Mutational analysis of a nanobody designed against an ABM domain-containing protein

Target, an ABM domain-containing protein: MKISNPDWILMANLTIVAHINAKEDQVELVKSELLKLIPPTLKEEGCLNYDLHQDNENPAHFMFYENWESRELWQQHSAGQPLKDFGAATEGAVEGIQIHEMTQIV

Starting nanobody (numbered sequentially, not by an antibody scheme): DVQLVESGGGLVQPGGSLRLSCVASGFIIYFRDMGWVRQAPGKGLEWVSEIEMDGKTYYADSVKGRFAISRDNAKNTLYLQMNRLKPEDTAVYYCARGEVRDGDYDYAGQGTQVTVSS

All structures and effects on binding described here were predicted by computation, and none was measured.

(1) M53D placed a short, acidic side chain in CDR2 of the starting nanobody, which could not be docked reliably enough to assign contacts to M53. The mutation was computed to be unfavorable. The variant's placement was also uncertain, leaving no structural explanation, and the starting sequence remained the template.

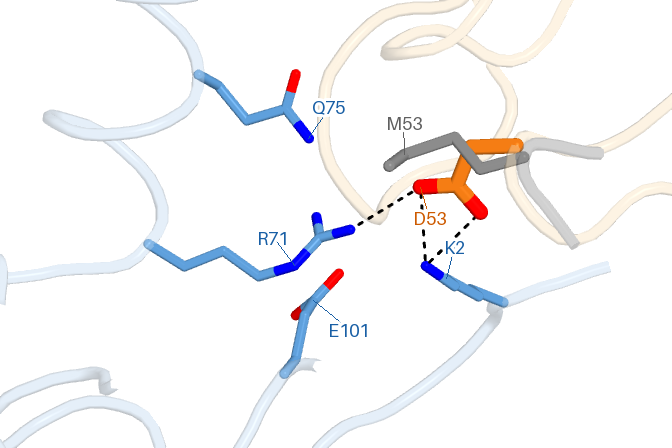
M53D near target K2, R71, Q75 and E101, with the old binder laid onto the new pose; close-ups show old side chains in gray, new ones in orange and target residues in blue. Throughout, dashed lines are the polar contacts of just the one model drawn; only those that persist from model to model count as bonds in the text.

(2) Y30F removed the hydroxyl from a CDR1 tyrosine whose contacts were likewise undefined. Predicted affinity increased, and this variant became the template. The complex now had a credible geometry, with F30 against target strand residues I97 and I99. These aliphatic side chains probably suited a fully nonpolar ring better than a phenol.

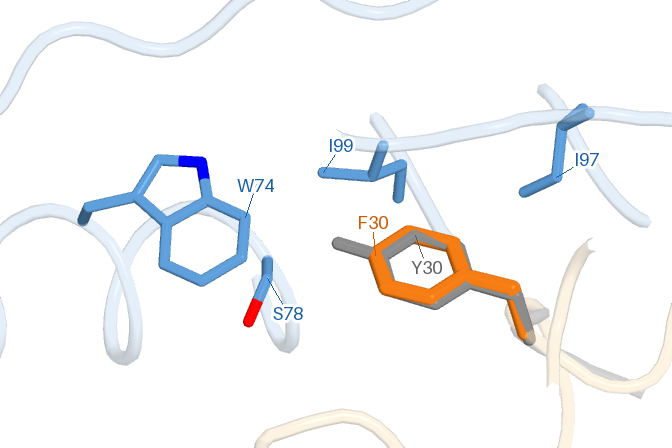
Y30F with target W74, S78, I97 and I99.

(3) D54Y replaced a CDR2 aspartate that lay against target helix residues Q75 and A79 and made a backbone hydrogen bond to Q75. The variant came out far behind in the prediction. No dependable binding mode remained, possibly because the bulky ring could not fit so close to the helix.

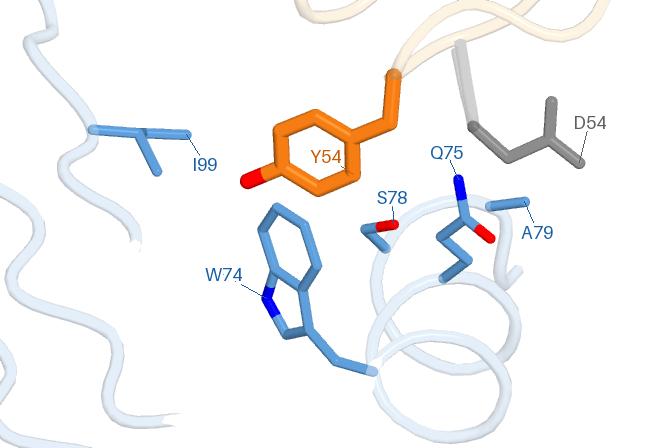
D54Y with target W74, Q75, S78, A79 and I99.

(4) F30V exchanged the ring resting on target I97 and I99 for a small, branched side chain. The modelled interaction got much weaker, and the nanobody lost its defined placement. Hydrophobicity alone seemed insufficient here, as valine presumably lacked the reach to cover both isoleucines.

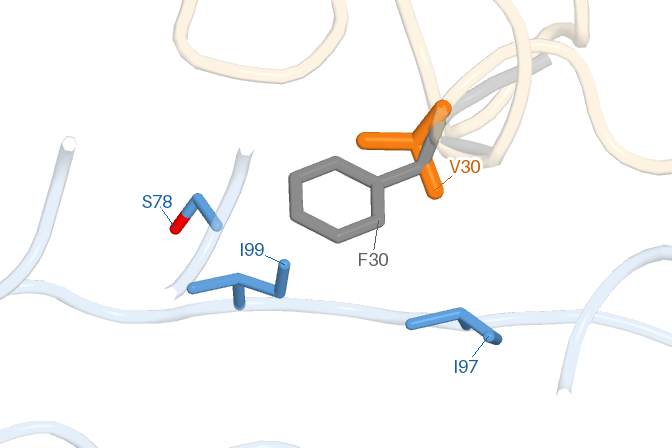
F30V with target S78, I97 and I99.

(5) F31N put a polar amide in place of the next CDR1 ring, which contacted target helix residues F86 and G87. Predicted affinity decreased sharply. The variant could not be positioned with confidence, plausibly because asparagine offered little nonpolar surface to this patch.

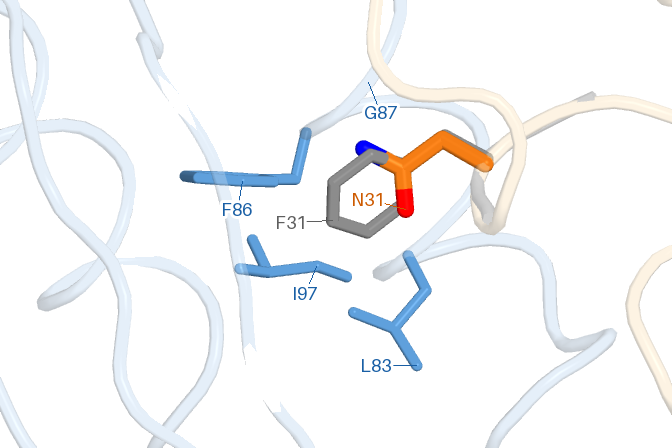
F31N laid onto the earlier design's pose, with target L83, F86, G87 and I97.

(6) F31I substituted an aliphatic side chain for the same ring on target F86 and G87. It was far inferior by the score and gave no reliable complex. Together with F31N, this suggested that the site depended on the size or flat shape of phenylalanine as well as its hydrophobicity.

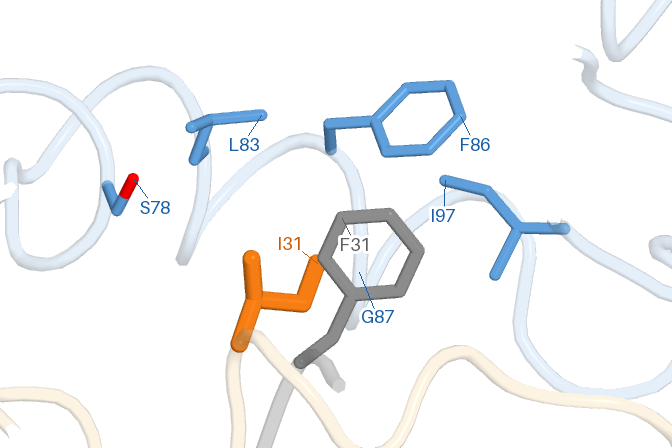
F31I with target S78, L83, F86, G87 and I97.

(7) M53Q/D54G altered adjacent CDR2 residues. M53 had rested on target A79 and K84, and D54 on Q75 and A79, with a backbone hydrogen bond to Q75. The pair was computed to be favorable and was carried forward. Q53 hydrogen-bonded to the target backbone at S78 and G80 while still touching K84, and G54 only grazed Q75, S78 and A79. Glycine may have given the loop room to seat the glutamine amide, although this variant did not separate the two contributions.

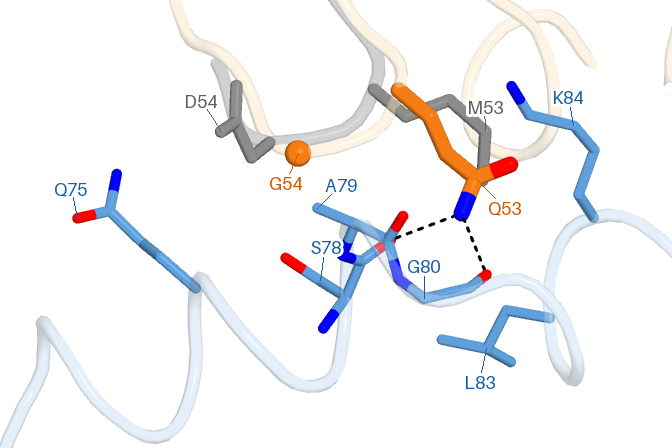
M53Q/D54G with target Q75, S78, A79, G80, L83 and K84.

(8) G26E added an acidic side chain at the start of CDR1, where the main chain hydrogen-bonded to that of target G92. Predicted affinity was essentially unchanged, and the template kept glycine. E26 preserved that bond and formed a salt bridge with target K23, whose benefit may have been offset by the cost of desolvating and ordering the charged side chains.

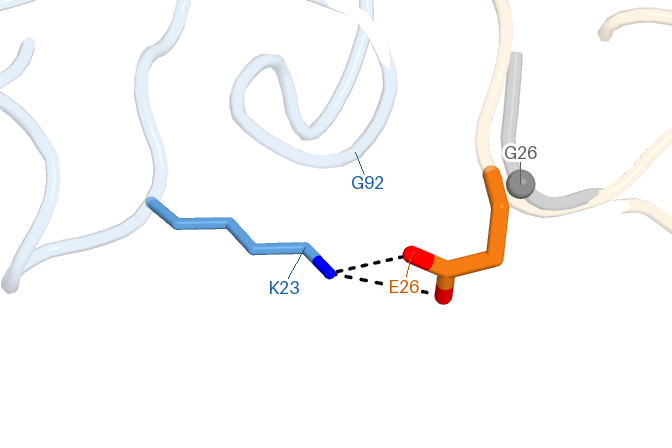
G26E with target K23 and G92.

(9) G54T introduced a β-branched residue where glycine brushed target Q75, S78 and A79. The modelled interaction became far weaker, with no trustworthy pose. Threonine may have crowded the helix or disfavored a loop conformation open to glycine.

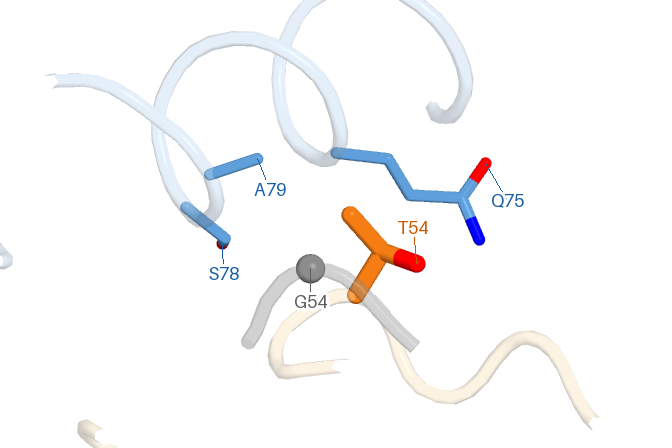
G54T with target Q75, S78 and A79.

(10) F30Y/G54D restored two starting residues, replacing the ring on target I97 and I99 and the glycine beside Q75, S78 and A79. This combination was computed to be strongly unfavorable. The docking became uncertain, and the loss could not be apportioned between the mutations from this variant alone.

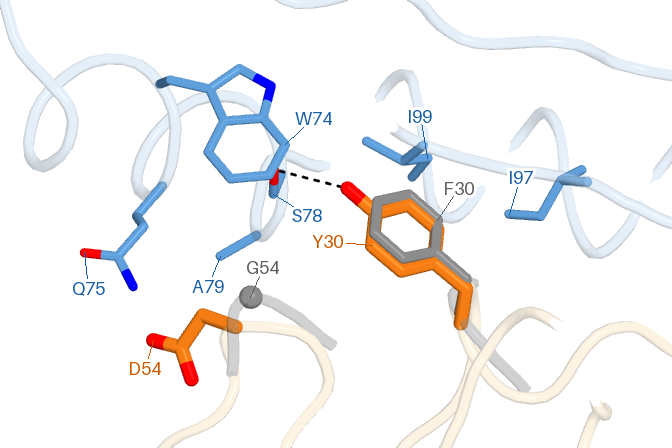
F30Y/G54D with target W74, Q75, S78, A79, I97 and I99.

(11) V100T replaced a CDR3 valine touching target K84 and A88 with a polar residue of similar shape. The variant came out about level in the prediction and was not adopted. T100 had no persistent target contact, while nanobody framework residue N73 gained one with target I97. Either the valine contributed little or the new contact compensated for it.

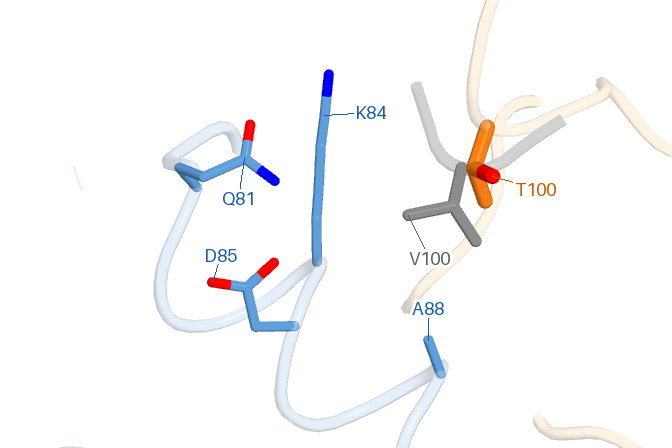
V100T with target Q81, K84, D85 and A88.

(12) F30Y, now alone, returned the hydroxyl to the ring lying on target I97 and I99. The variant was inferior to the template by the score. Y30 retained both contacts and added a hydrogen bond to target S78, which perhaps did not repay the cost of removing the hydroxyl from water.

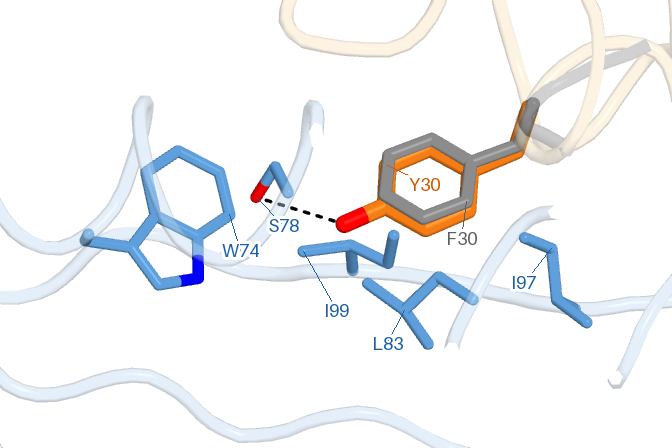
F30Y with target W74, S78, L83, I97 and I99.

(13) D33E lengthened a CDR1 side chain that formed a salt bridge with target K84. Predicted affinity decreased. E33 made only marginal contact with K84, and nanobody Q53 lost its hydrogen bond to the target G80 backbone. With the charge conserved, the extra methylene probably misplaced the carboxylate and disturbed the neighboring polar contacts.

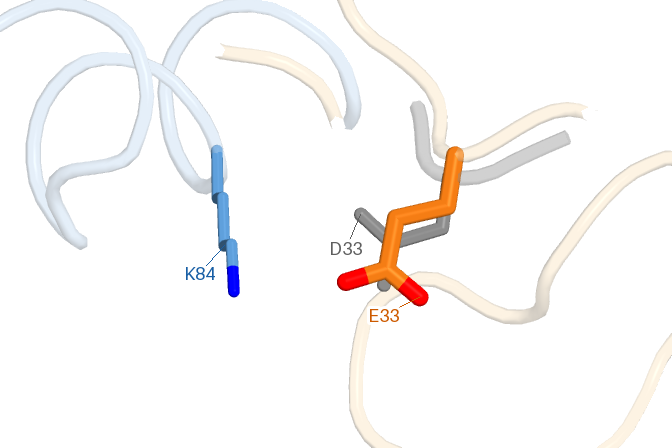
D33E with target K84.

(14) D102T removed a negative charge from a CDR3 position that had no consistent contact with the target. The variant came out far ahead in the prediction and became the template. T102 had no stable target partner either, so the contacts did not explain the gain. An indirect effect on loop conformation or overall charge was possible.

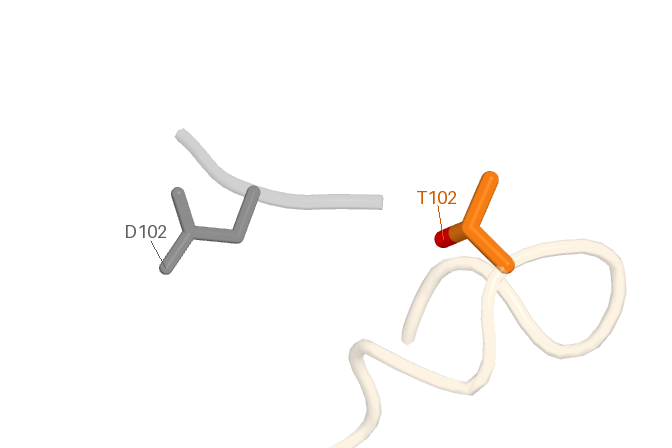
D102T, with the old binder laid onto the new pose and no target residue close enough to be drawn.

(15) G54D, made singly in the new template, replaced the glycine that lightly touched target Q75, S78 and A79. A large decrease in predicted affinity followed. D54 regained its backbone hydrogen bond to Q75 and its contact with A79, but nanobody F31 lost contact with target L83, and Q53 lost its bond to target G80. The aspartate apparently made local contacts at the expense of the wider fit.

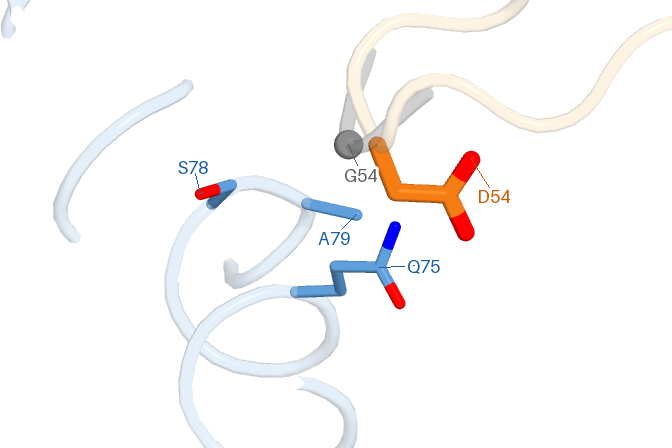
G54D with target Q75, S78 and A79.

(16) R32D reversed the charge of a CDR1 residue salt-bridged to E91 in a target loop. The modelled interaction got weaker. D32 found no lasting partner on the target, consistent with loss of the ion pair and possible repulsion from E91.

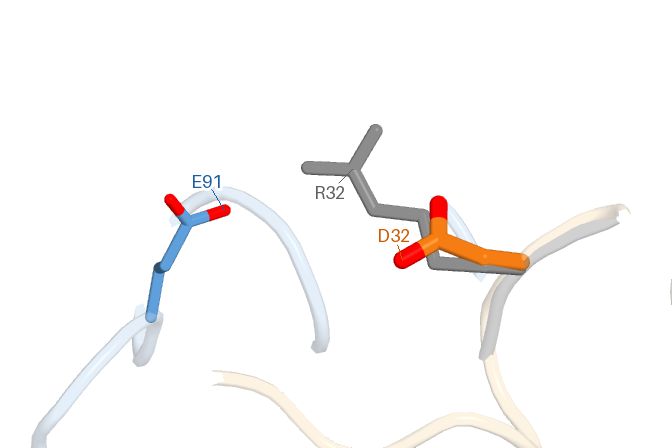
R32D with target E91.

(17) Q53I put a hydrocarbon in place of the glutamine that hydrogen-bonded to the target backbone at S78 and G80 and lay against A79 and K84. By the score, the variant was far inferior. I53 still touched A79 and K84, but its side chain could form neither hydrogen bond, suggesting that the amide supplied much of this position's value.

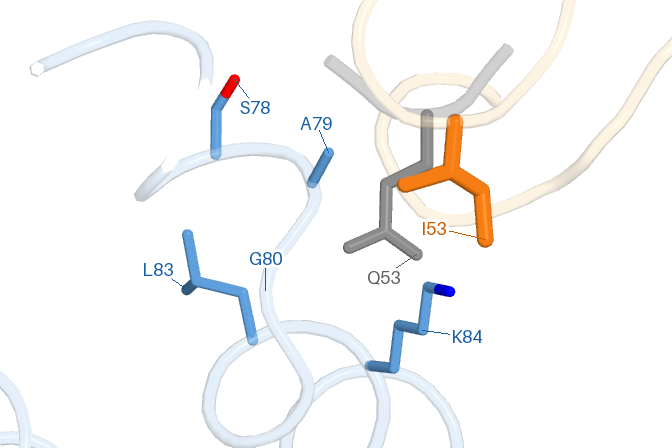
Q53I with target S78, A79, G80, L83 and K84.

(18) F31S placed a small, polar residue where the template's ring contacted target L83, F86 and G87. The mutation was computed to be highly unfavorable, and no convincing complex emerged. As with asparagine and isoleucine, the likely cause was loss of the broad aromatic surface against the helix.

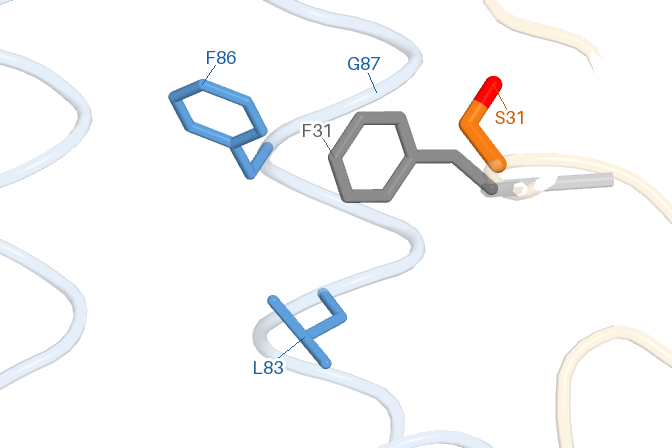
F31S laid onto the earlier design's pose, with target L83, F86 and G87.

(19) G54N introduced a neutral amide at the glycine skirting target Q75, S78 and A79. The variant fell far behind in the prediction and had no well-defined binding mode. Because asparagine is uncharged and often substitutes for glycine in turns, limited space seemed the simplest explanation for the series at this position.

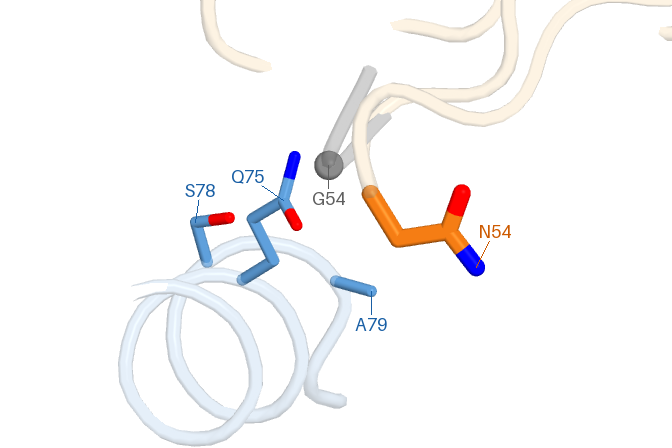
G54N laid onto the earlier design's pose, with target Q75, S78 and A79.

The best design overall was variant 14, carrying Y30F/M53Q/D54G/D102T. It was far superior to the starting nanobody by the score, and its interface was predicted with confidence.

Final sequence: DVQLVESGGGLVQPGGSLRLSCVASGFIIFFRDMGWVRQAPGKGLEWVSEIEQGGKTYYADSVKGRFAISRDNAKNTLYLQMNRLKPEDTAVYYCARGEVRTGDYDYAGQGTQVTVSS

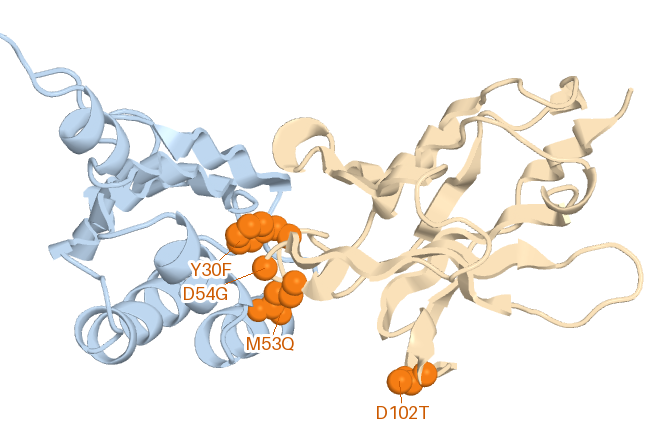
The final complex, with the target in pale blue, the nanobody in pale orange and side chains that differ from the start as orange spheres.

Against this target, the predictions favored an interface carried mainly by CDR1 and CDR2. Phenylalanine was preferred at nanobody position 30, on target strand residues I97 and I99, and at position 31, on helix residues L83, F86 and G87. Nanobody I28, which was never varied, extended the packing to target V94, G96 and I97. In CDR2, the preferred pairing was glutamine at 53, hydrogen-bonded to the target backbone at S78 and G80, with glycine at 54 beside the helix. Arginine was favored at 32, opposite target E91, which also paired with the untested nanobody R97. Aspartate was preferred to glutamate at 33, near target K84, and threonine to aspartate at 102, for reasons that remained unclear.

The predictions argued against smaller or more polar residues at nanobody positions 30 and 31, loss of the amide at 53, anything larger than glycine at 54 and charge reversal at 32. An extra salt bridge from position 26 or hydrogen bond from position 30 brought no predicted gain. What the models favored was keeping the two aromatic rings and the CDR2 amide seated together.